The starting design was an antibody Fv that sat against a largely nonpolar patch of helix and strand on its target, the uncharacterized 11.0 kDa protein in the thcB-thcC intergenic region of Rhodococcus erythropolis. All structures and binding effects described here were predicted, and none was measured.

Target sequence: MYRVTIVYNHPADPAAFDEHYSSKHVPLVQQIPSVKRFAAGKCDSLDGNPPSAYALAQLYFESKAEAGQAFASPEGQNAAADVANFASGGVTMLFTDEETVLP

Starting design: VH: EVQLVQSGAEVKKPGSSVKVSCKASGGRFSGFIISWVRQAPGQGLEWMGGIDLIFDIANYAQKFQGRVTITADESTSTAYMELSSLRSEDTAVYYCARFDFFLILFDSNGFSWGQGTLVTVSS VL: NFMLTQPHSVSESPGKTVTISCTRSSGSIDTFDVYWYQQRPGSAPTTVIYRNDKRPSGVPDRFSGSIDSSSNSASLTISGLKTEDEADYYCQSAKSSLTNTVFGGGTKLTVL

Predicted starting complex, target first:
């Protein structure tokens, strides 16, 4: 599986981030073609300090080629463009050809 | 700011091939789409094809399918366009252009055009 | 088949405003972003508008872009015209993806 991870940095207004993400952004991401799994959550830490990132999202595709086509599509670009509307702290995107070690 | 520098002008015979290079300097090469655009004398801009440097996906205009190959070498920050089976109507200035694939996330000045490469096809 | 249609030429006096249209023949103009390029004689194109209405750094704010969904068109507007604005202008949009695009036929702007 090919995995795209979006790492959201801490936003200036977390409540506004959460509202926009759930009500506006998630529906746009759901329109992206060929996504096999879409999962997201807020980050936690084990040491009582704020985590280094605010939230993560992960998109799974069967292949690198399918991921590339999906992000080049109108739906992929619409979802990418919306990130600027809520992710005031910025994002990092990570791309992994994921190997399953334990199911 | 990234600058795109293309290889020099070429004179070619019909039936031969040409390979034009486009080297990026002053910034990152990965994370972009490199497009190739030509302009025949007195004519408008014509898109030939492009390559996505993250996903290694190349697409070509139908008119050039089978004659054009677009590649990139990340280690040298250089993209290439090869056009085969040249004809006199392929005489043009060939441009490379860089578009940030995710520029809508970063609001950057990632739009850059090379200086152009004149390719003359004559017998 | 898919075409972006621009006027062949437009002209206007210095200090005035000109609008250059770009009409999409099939599919919605709203589906993919429109880009605008300026090309002076003997020079490579430069980008003056990206994503419909945004200016790259260094492009004067007298350049603006807009979309009109009802006419299925985009527009480049140049206010406060200067003689240096005399150039060819091209619109661009995608057919099916960012890696499969089309240019308009170009518009020659003359500043009289």
């Amino acid at each position: 599986m090919y995995r795209v991870t979006i790492v959201y940095n801490h936003p200036a207004d977390p409540a506004a981030f959460d509202e926009h993400y759930s009500s506006k952004h998630v529906p746009l991401v759901q329109q992206i073609p060929s996504v096999k799994r879409f999962a997201a959550g807020k980050c936690d830490s084990l040491d009582g300090n704020p985590p280094s990132a605010y939230a993560l999202a992960q998109l799974y595709f069967e292949s690198k080629a399918e991921a590339g086509q999906a992000f080049a599509s109108p739906e992929g670009q619409n979802a990418a463009a919306d990130v600027a509307n809520f992710a005031s702290g910025g994002v990092t995107m990570l791309f992994t050809d994921e190997e399953t070690v334990l199911p | 700011e990234v600058q795109l520098v293309q290889s020099g002008a070429e004179v070619k015979k019909p039936g031969s091939s040409v390979k034009v290079s486009c080297k990026a300097s002053g910034g990152r090469f990965s994370g972009f789409i490199i497009s190739w655009v030509r302009q025949a004398p007195g004519q408008g801009l014509e898109w030939m094809g492009g390559i996505d440097l993250i996903f290694d996906i190349a697409n070509y205009a139908q008119k050039f399918q089978g004659r054009v190959t677009i590649t990139a070498d990340e280690s040298t920050s250089t993209a290439y366009m090869e056009l085969s089976s040249l004809r006199s109507e392929d005489t043009a200035v060939y441009y490379c252009a860089r578009f940030d694939f995710f520029l809508i996330l970063f609001d950057s000045n990632g739009f850059s055009w090379g200086q152009g490469t004149l390719v003359t096809v004559s017998s | 088949n898919f075409m972006l249609t621009q006027p062949h030429s437009v002209s206007e006096s210095p200090g005035k405003t000109v609008t250059i249209s770009c009409t999409r023949s099939s599919g919605s103009i709203d589906t993919f972003d429109v880009y605008w390029y300026q090309q002076r004689p003997g020079s490579a194109p430069t980008t003056v508008i990206y994503r419909n209405d945004k200016r790259p750094s260094g492009v004067p704010d007298r350049f603006s872009g807009s979309i009109d969904s009802s006419s299925n068109s985009a527009s480049l507007t140049i206010s406060g015209l200067k003689t240096e604005d005399e150039a060819d202008y091209y619109c661009q949009s995608a057919k099916s993806s960012l890696t499969n695009t089309v240019f308009g036929g170009g518009t020659k702007l003359t500043v009289l």

Numbering is sequential along each chain. Binder residues are marked HC (heavy chain) or LC (light chain), and unmarked residues belong to the target.

CDR-H2 lay over the target's Ala67, Gly68 and Phe95, with a salt bridge from HC Asp56 to Lys64. CDR-H3 spread hydrophobic side chains across Phe71, Ala72, Met93, Phe95 and the helical stretch from Gln77 to Val83. The light chain met Ala72, Pro74 and Gln77.

The first candidate carried HC Phe101Asn, replacing a CDR-H3 ring that rested on Phe71 and Ala72. The mutation was computed to be unfavorable, and the starting design stood. No reliable pose emerged, so the new contacts were unknown, but a small polar amide was probably a poor substitute for a ring on this nonpolar surface.

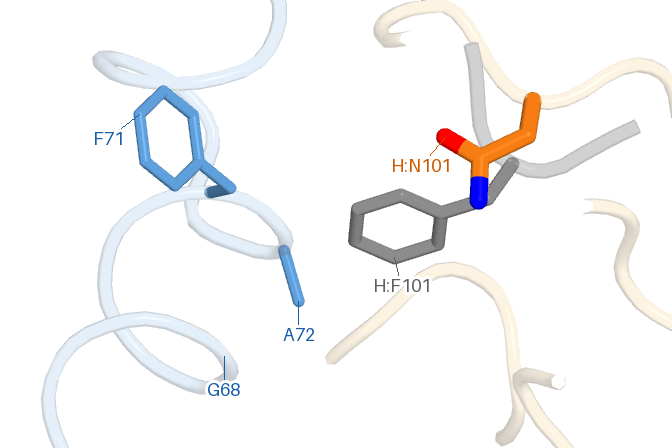
HC Phe101Asn, with the old side chain in gray, the new one in orange, and target Gly68, Phe71 and Ala72 in blue. Only one of the repeated predictions is pictured each time, with dashes for its possible hydrogen bonds; a bond that most other predictions lack is treated as absent in the text.

In CDR-H2, HC Ile54Phe enlarged a residue that touched the strand residue Phe95. This was computed to be favorable and became the best design so far. The phenylalanine kept that contact, reached Lys64 and formed a hydrogen bond to it involving the backbone. Broader packing may have outweighed the loss of the HC Asp56 salt bridge. Elsewhere, LC Arg51 met Ala81.

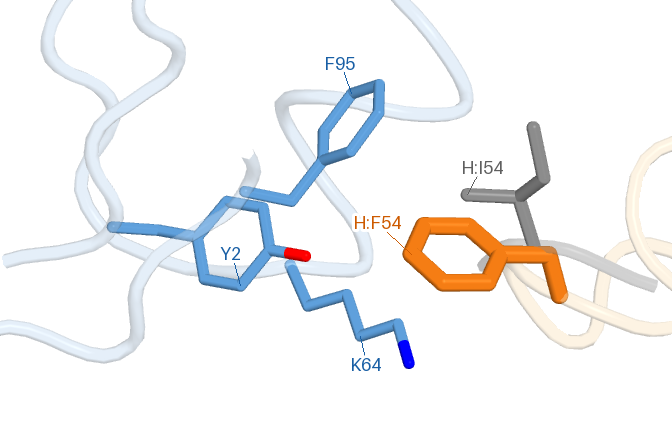
HC Ile54Phe beside target Tyr2, Lys64 and Phe95.

HC Ile104Leu moved the branch point of a CDR-H3 side chain that by then lay against Ala84. The computed effect was neutral, and isoleucine stayed. The leucine touched Gln77 instead, while neighboring residues gained contacts with Gln77, Ala80 and Val91 and lost others with Phe71, Ala72 and Phe95. These exchanges appeared to cancel.

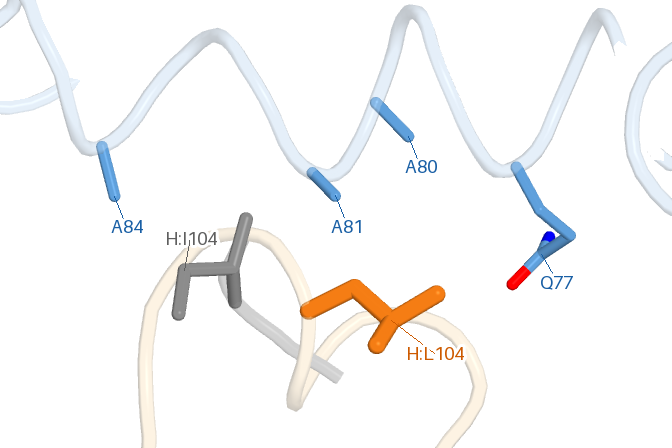
HC Ile104Leu with target Gln77, Ala80, Ala81 and Ala84.

The next candidate combined HC Phe102Leu with HC Ile104Leu, altering the residue on Phe71 and Met93 along with the one on Ala84. Computed to be unfavorable, the pair was set aside. HC Leu102 kept only Met93, HC Leu104 found no lasting partner, and the pose shifted. HC Phe101 left Phe71 and Ala72 for Gln77 and Ala80, and LC Phe32 lost Pro74. Displacing those rings may have been the cost.

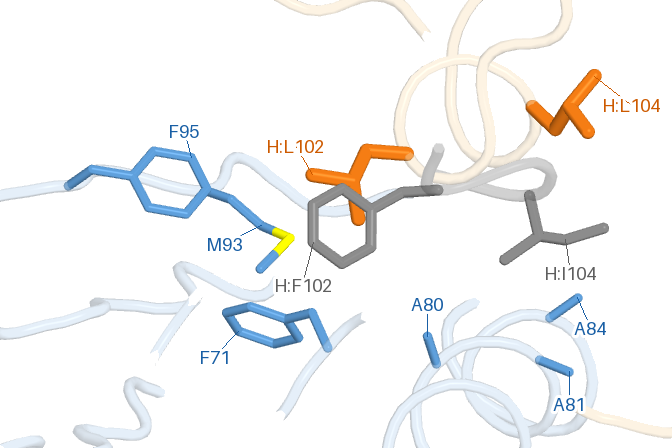
HC Phe102Leu and HC Ile104Leu among target Phe71, Ala80, Ala81, Ala84, Met93 and Phe95.

In CDR-L1, LC Phe32Trp widened the ring that lay on the target's Pro74. It was computed to make little difference and was not adopted. The indole covered Ala72 and Ser73 as well as Pro74, but HC Phe102 lost Phe71 and LC Arg51 lost Ala81, perhaps offsetting the added coverage.

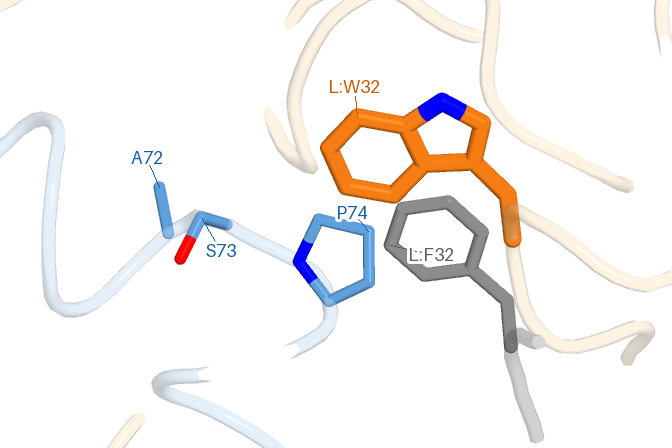
LC Phe32Trp against target Ala72, Ser73 and Pro74.

HC Phe102Leu was then paired with LC Phe32Trp, changing the ring on Phe71 and Met93 and the ring on Pro74. The combination was computed to be neutral, leaving the best design so far unchanged. The leucine again held only Met93, whereas the tryptophan spanned Ser73, Pro74 and Gln77. Wider light-chain contact possibly balanced thinner heavy-chain packing, which included HC Phe55 parting from Phe95.

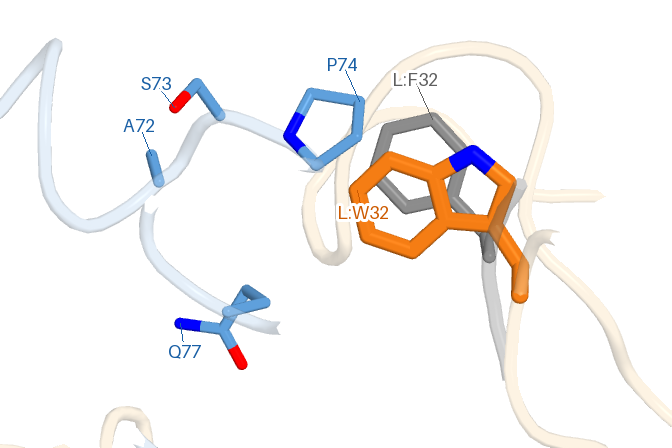
LC Phe32Trp with target Ala72, Ser73, Pro74 and Gln77.

LC Leu98Ala trimmed a CDR-L3 side chain that leaned on Gln77. The computed effect was favorable, and the mutation was carried forward. Alanine still touched Gln77, fitted against Ala72, and restored a hydrogen bond between its own backbone and that of Ala72, seen earlier in the starting design. The smaller side chain likely let the loop settle closer to the helix.

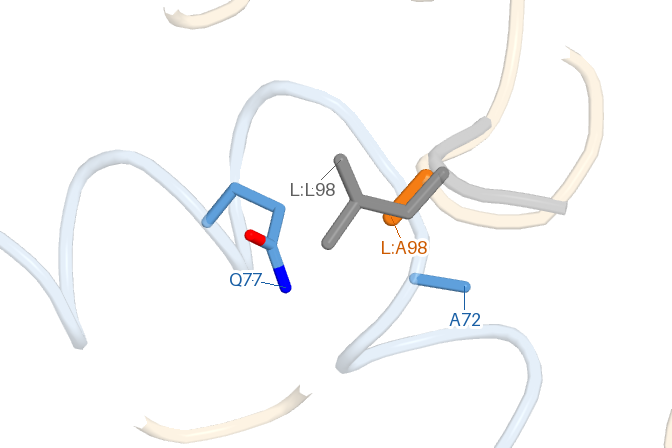
LC Leu98Ala next to target Ala72 and Gln77.

HC Phe54Tyr added a hydroxyl to the CDR-H2 ring that contacted Lys64 and Phe95. This candidate was computed to be unfavorable, so phenylalanine remained. Tyrosine preserved those contacts and even formed a hydrogen bond to the target's Tyr2, but HC Phe55 lost Phe95 and packing around Met93 was rearranged. The new bond may not have repaid that disturbance and the cost of stripping water from the hydroxyl.

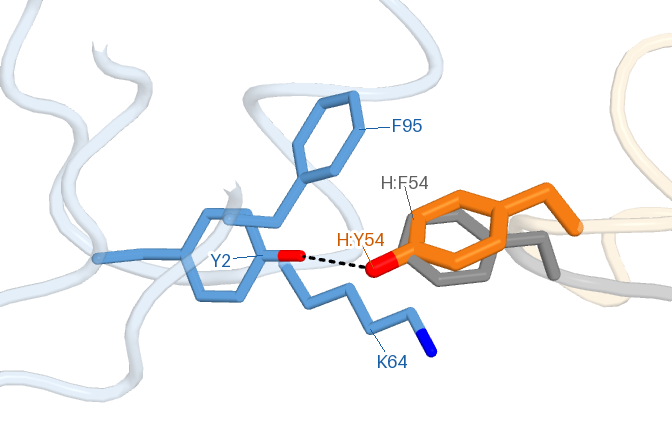
HC Phe54Tyr beside target Tyr2, Lys64 and Phe95.

Another candidate joined HC Ile104Leu to LC Phe32Trp, at positions then touching Val83 and Pro74, respectively. Together they were computed to be slightly favorable, and both entered the best design so far. The leucine only grazed Ala80, while the tryptophan covered Ser73 and Pro74. The broader ring might have helped, but each mutation had been neutral alone in an earlier background, and neither could be given the credit.

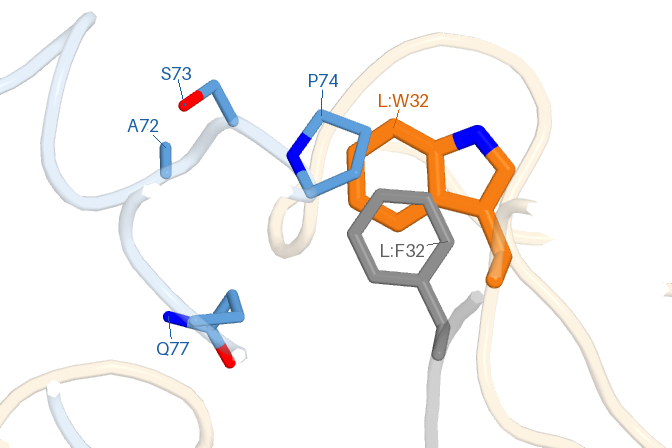
LC Phe32Trp near target Ala72, Ser73, Pro74 and Gln77.

HC Ile57Asp placed a charge in CDR-H2 where isoleucine had rested on Gly68. Its effect was computed to be negligible, and it was not retained. The aspartate made no persistent contact, while HC Leu104 gained Val91 and LC Arg51 gained Ala81. Either the Gly68 contact mattered little or these gains compensated.

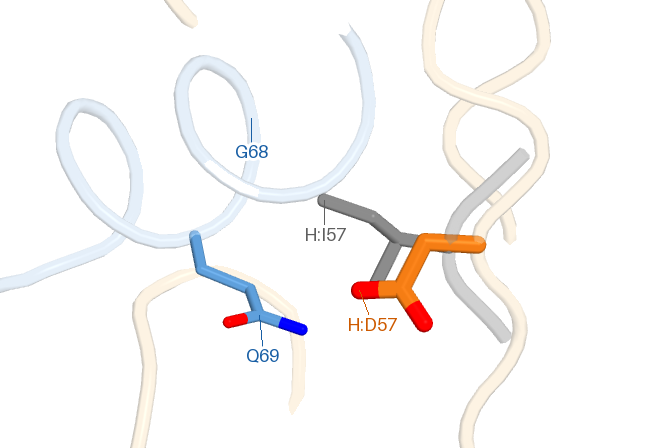
HC Ile57Asp with target Gly68 and Gln69.

Back in CDR-H3, HC Phe102Tyr put a hydroxyl on the ring lying against Phe71. The mutation was computed to be strongly unfavorable and was dropped. Tyrosine still touched Phe71, but the binder shifted: HC Phe101 lost a backbone hydrogen bond to Gln77, LC Thr31 left Pro74, and LC Trp32 left Ser73. This nonpolar site probably could not accept a longer, polar-tipped side chain without unsettling the wider interface.

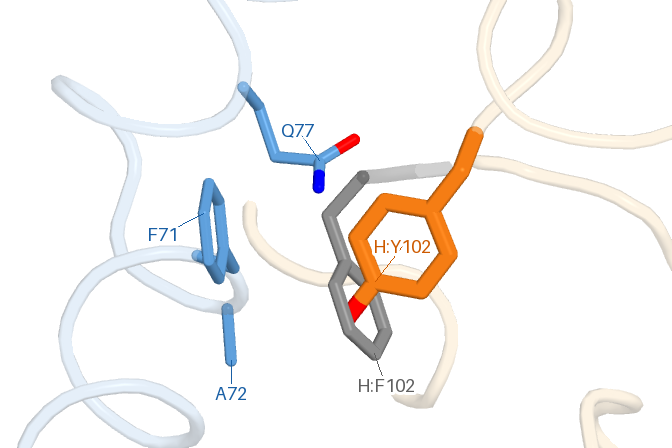
HC Phe102Tyr among target Phe71, Ala72 and Gln77.

HC Asp52Val in CDR-H2 and HC Leu103Pro in CDR-H3 together replaced residues that had no consistent contact with the target. The pair was computed to be favorable, giving a new best design so far. Valine made no stable contact either, but proline met Gln77, and HC Leu104 reached Ala84. Proline may have stiffened the loop in a useful shape, or removing a charge near a nonpolar interface may have helped; the two effects were not separated.

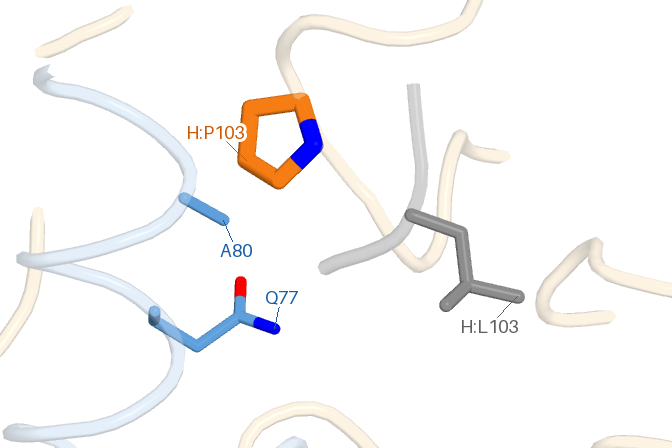
HC Leu103Pro with target Gln77 and Ala80, the old binder superimposed on the new pose.

HC Leu105Glu exchanged a CDR-H3 residue in contact with Met93 for an acidic one. The result was computed to be unfavorable, and leucine was kept. Glutamate found no regular partner, and although adjacent residues picked up Ala80 and Met93, HC Phe55 lost Phe95 and LC Thr31 lost Pro74. A carboxylate was presumably ill suited to the hydrophobic surface of the strand.

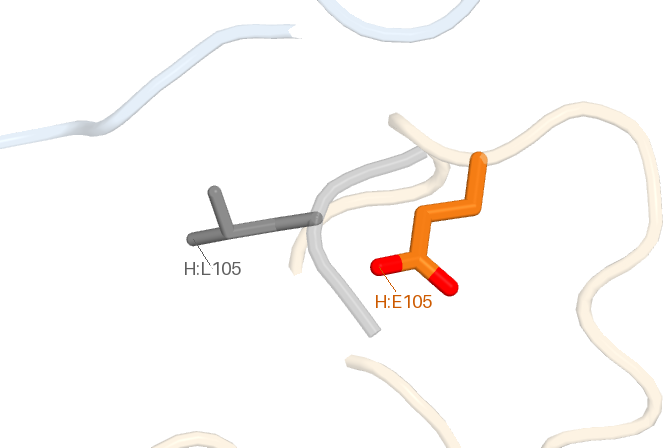
HC Leu105Glu, with the old binder superimposed on the new pose and no target residue near enough to be drawn.

HC Phe102Leu was tried by itself, at a point when the ring contacted Phe71, Met93 and Phe95. It was computed to be slightly favorable and was adopted. Leucine gave up Phe95 but, unlike in the earlier pairings, held both Phe71 and Met93. Around it, HC Phe55 gained Phe71, HC Pro103 gained Ala80, and HC Leu104 traded Ala84 for Met93. In the remodeled loop, a smaller side chain may have allowed its neighbors to close in.

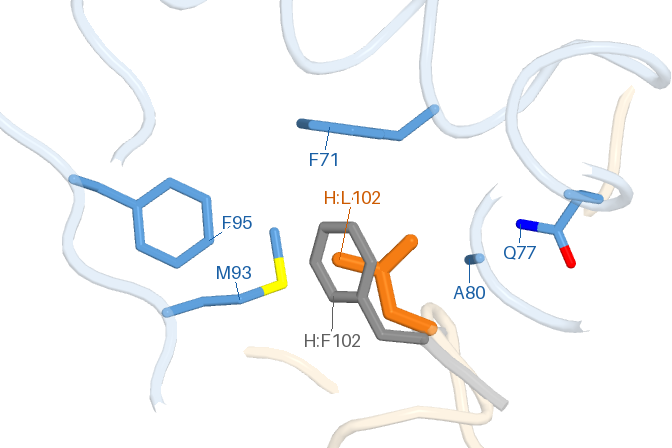
HC Phe102Leu with target Phe71, Gln77, Ala80, Met93 and Phe95.

That candidate was the best overall, computed to be far more favorable than the start and with a confidently predicted interface. It carried HC Asp52Val, HC Ile54Phe, HC Phe102Leu, HC Leu103Pro, HC Ile104Leu, LC Phe32Trp and LC Leu98Ala.

Final design: VH: EVQLVQSGAEVKKPGSSVKVSCKASGGRFSGFIISWVRQAPGQGLEWMGGIVLFFDIANYAQKFQGRVTITADESTSTAYMELSSLRSEDTAVYYCARFDFLPLLFDSNGFSWGQGTLVTVSS VL: NFMLTQPHSVSESPGKTVTISCTRSSGSIDTWDVYWYQQRPGSAPTTVIYRNDKRPSGVPDRFSGSIDSSSNSASLTISGLKTEDEADYYCQSAKSSATNTVFGGGTKLTVL

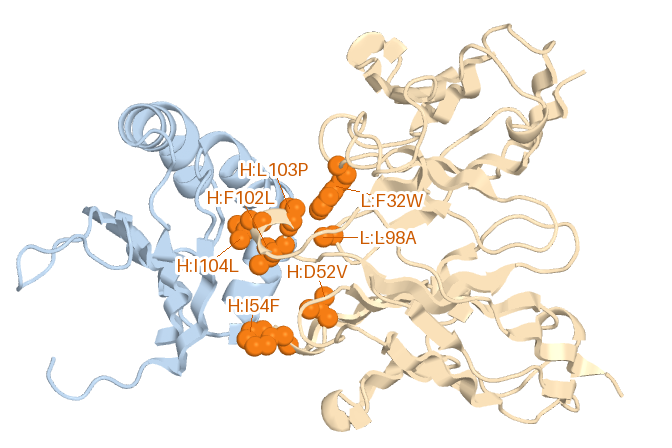
The whole final complex, with the target in pale blue, the binder in pale orange, and side chains that differ from the start as orange spheres.

Against this target, the predictions favored a closely fitted nonpolar surface supported by backbone hydrogen bonds to Lys64, Ala72 and Gln77. Aromatic rings carried much of it, with HC Phe54 and HC Phe55 over Lys64 and Phe95, and HC Phe101 over Phe71 and Ala72. HC position 102 called for a wholly hydrophobic side chain, with leucine slightly ahead only in the later background. HC Pro103 and HC Leu104 covered the helix around Ala80, though each was adopted as part of a pair. On the light chain, the predictions favored an aromatic residue at position 32 over Pro74 and a small one at position 98 beside Ala72.

The changes to avoid were hydroxyls on the rings at HC positions 54 and 102, a small polar residue at HC position 101, and a negative charge at HC position 105. Of the polar replacements tried, only the one at HC position 57 was tolerated, and it brought no predicted gain.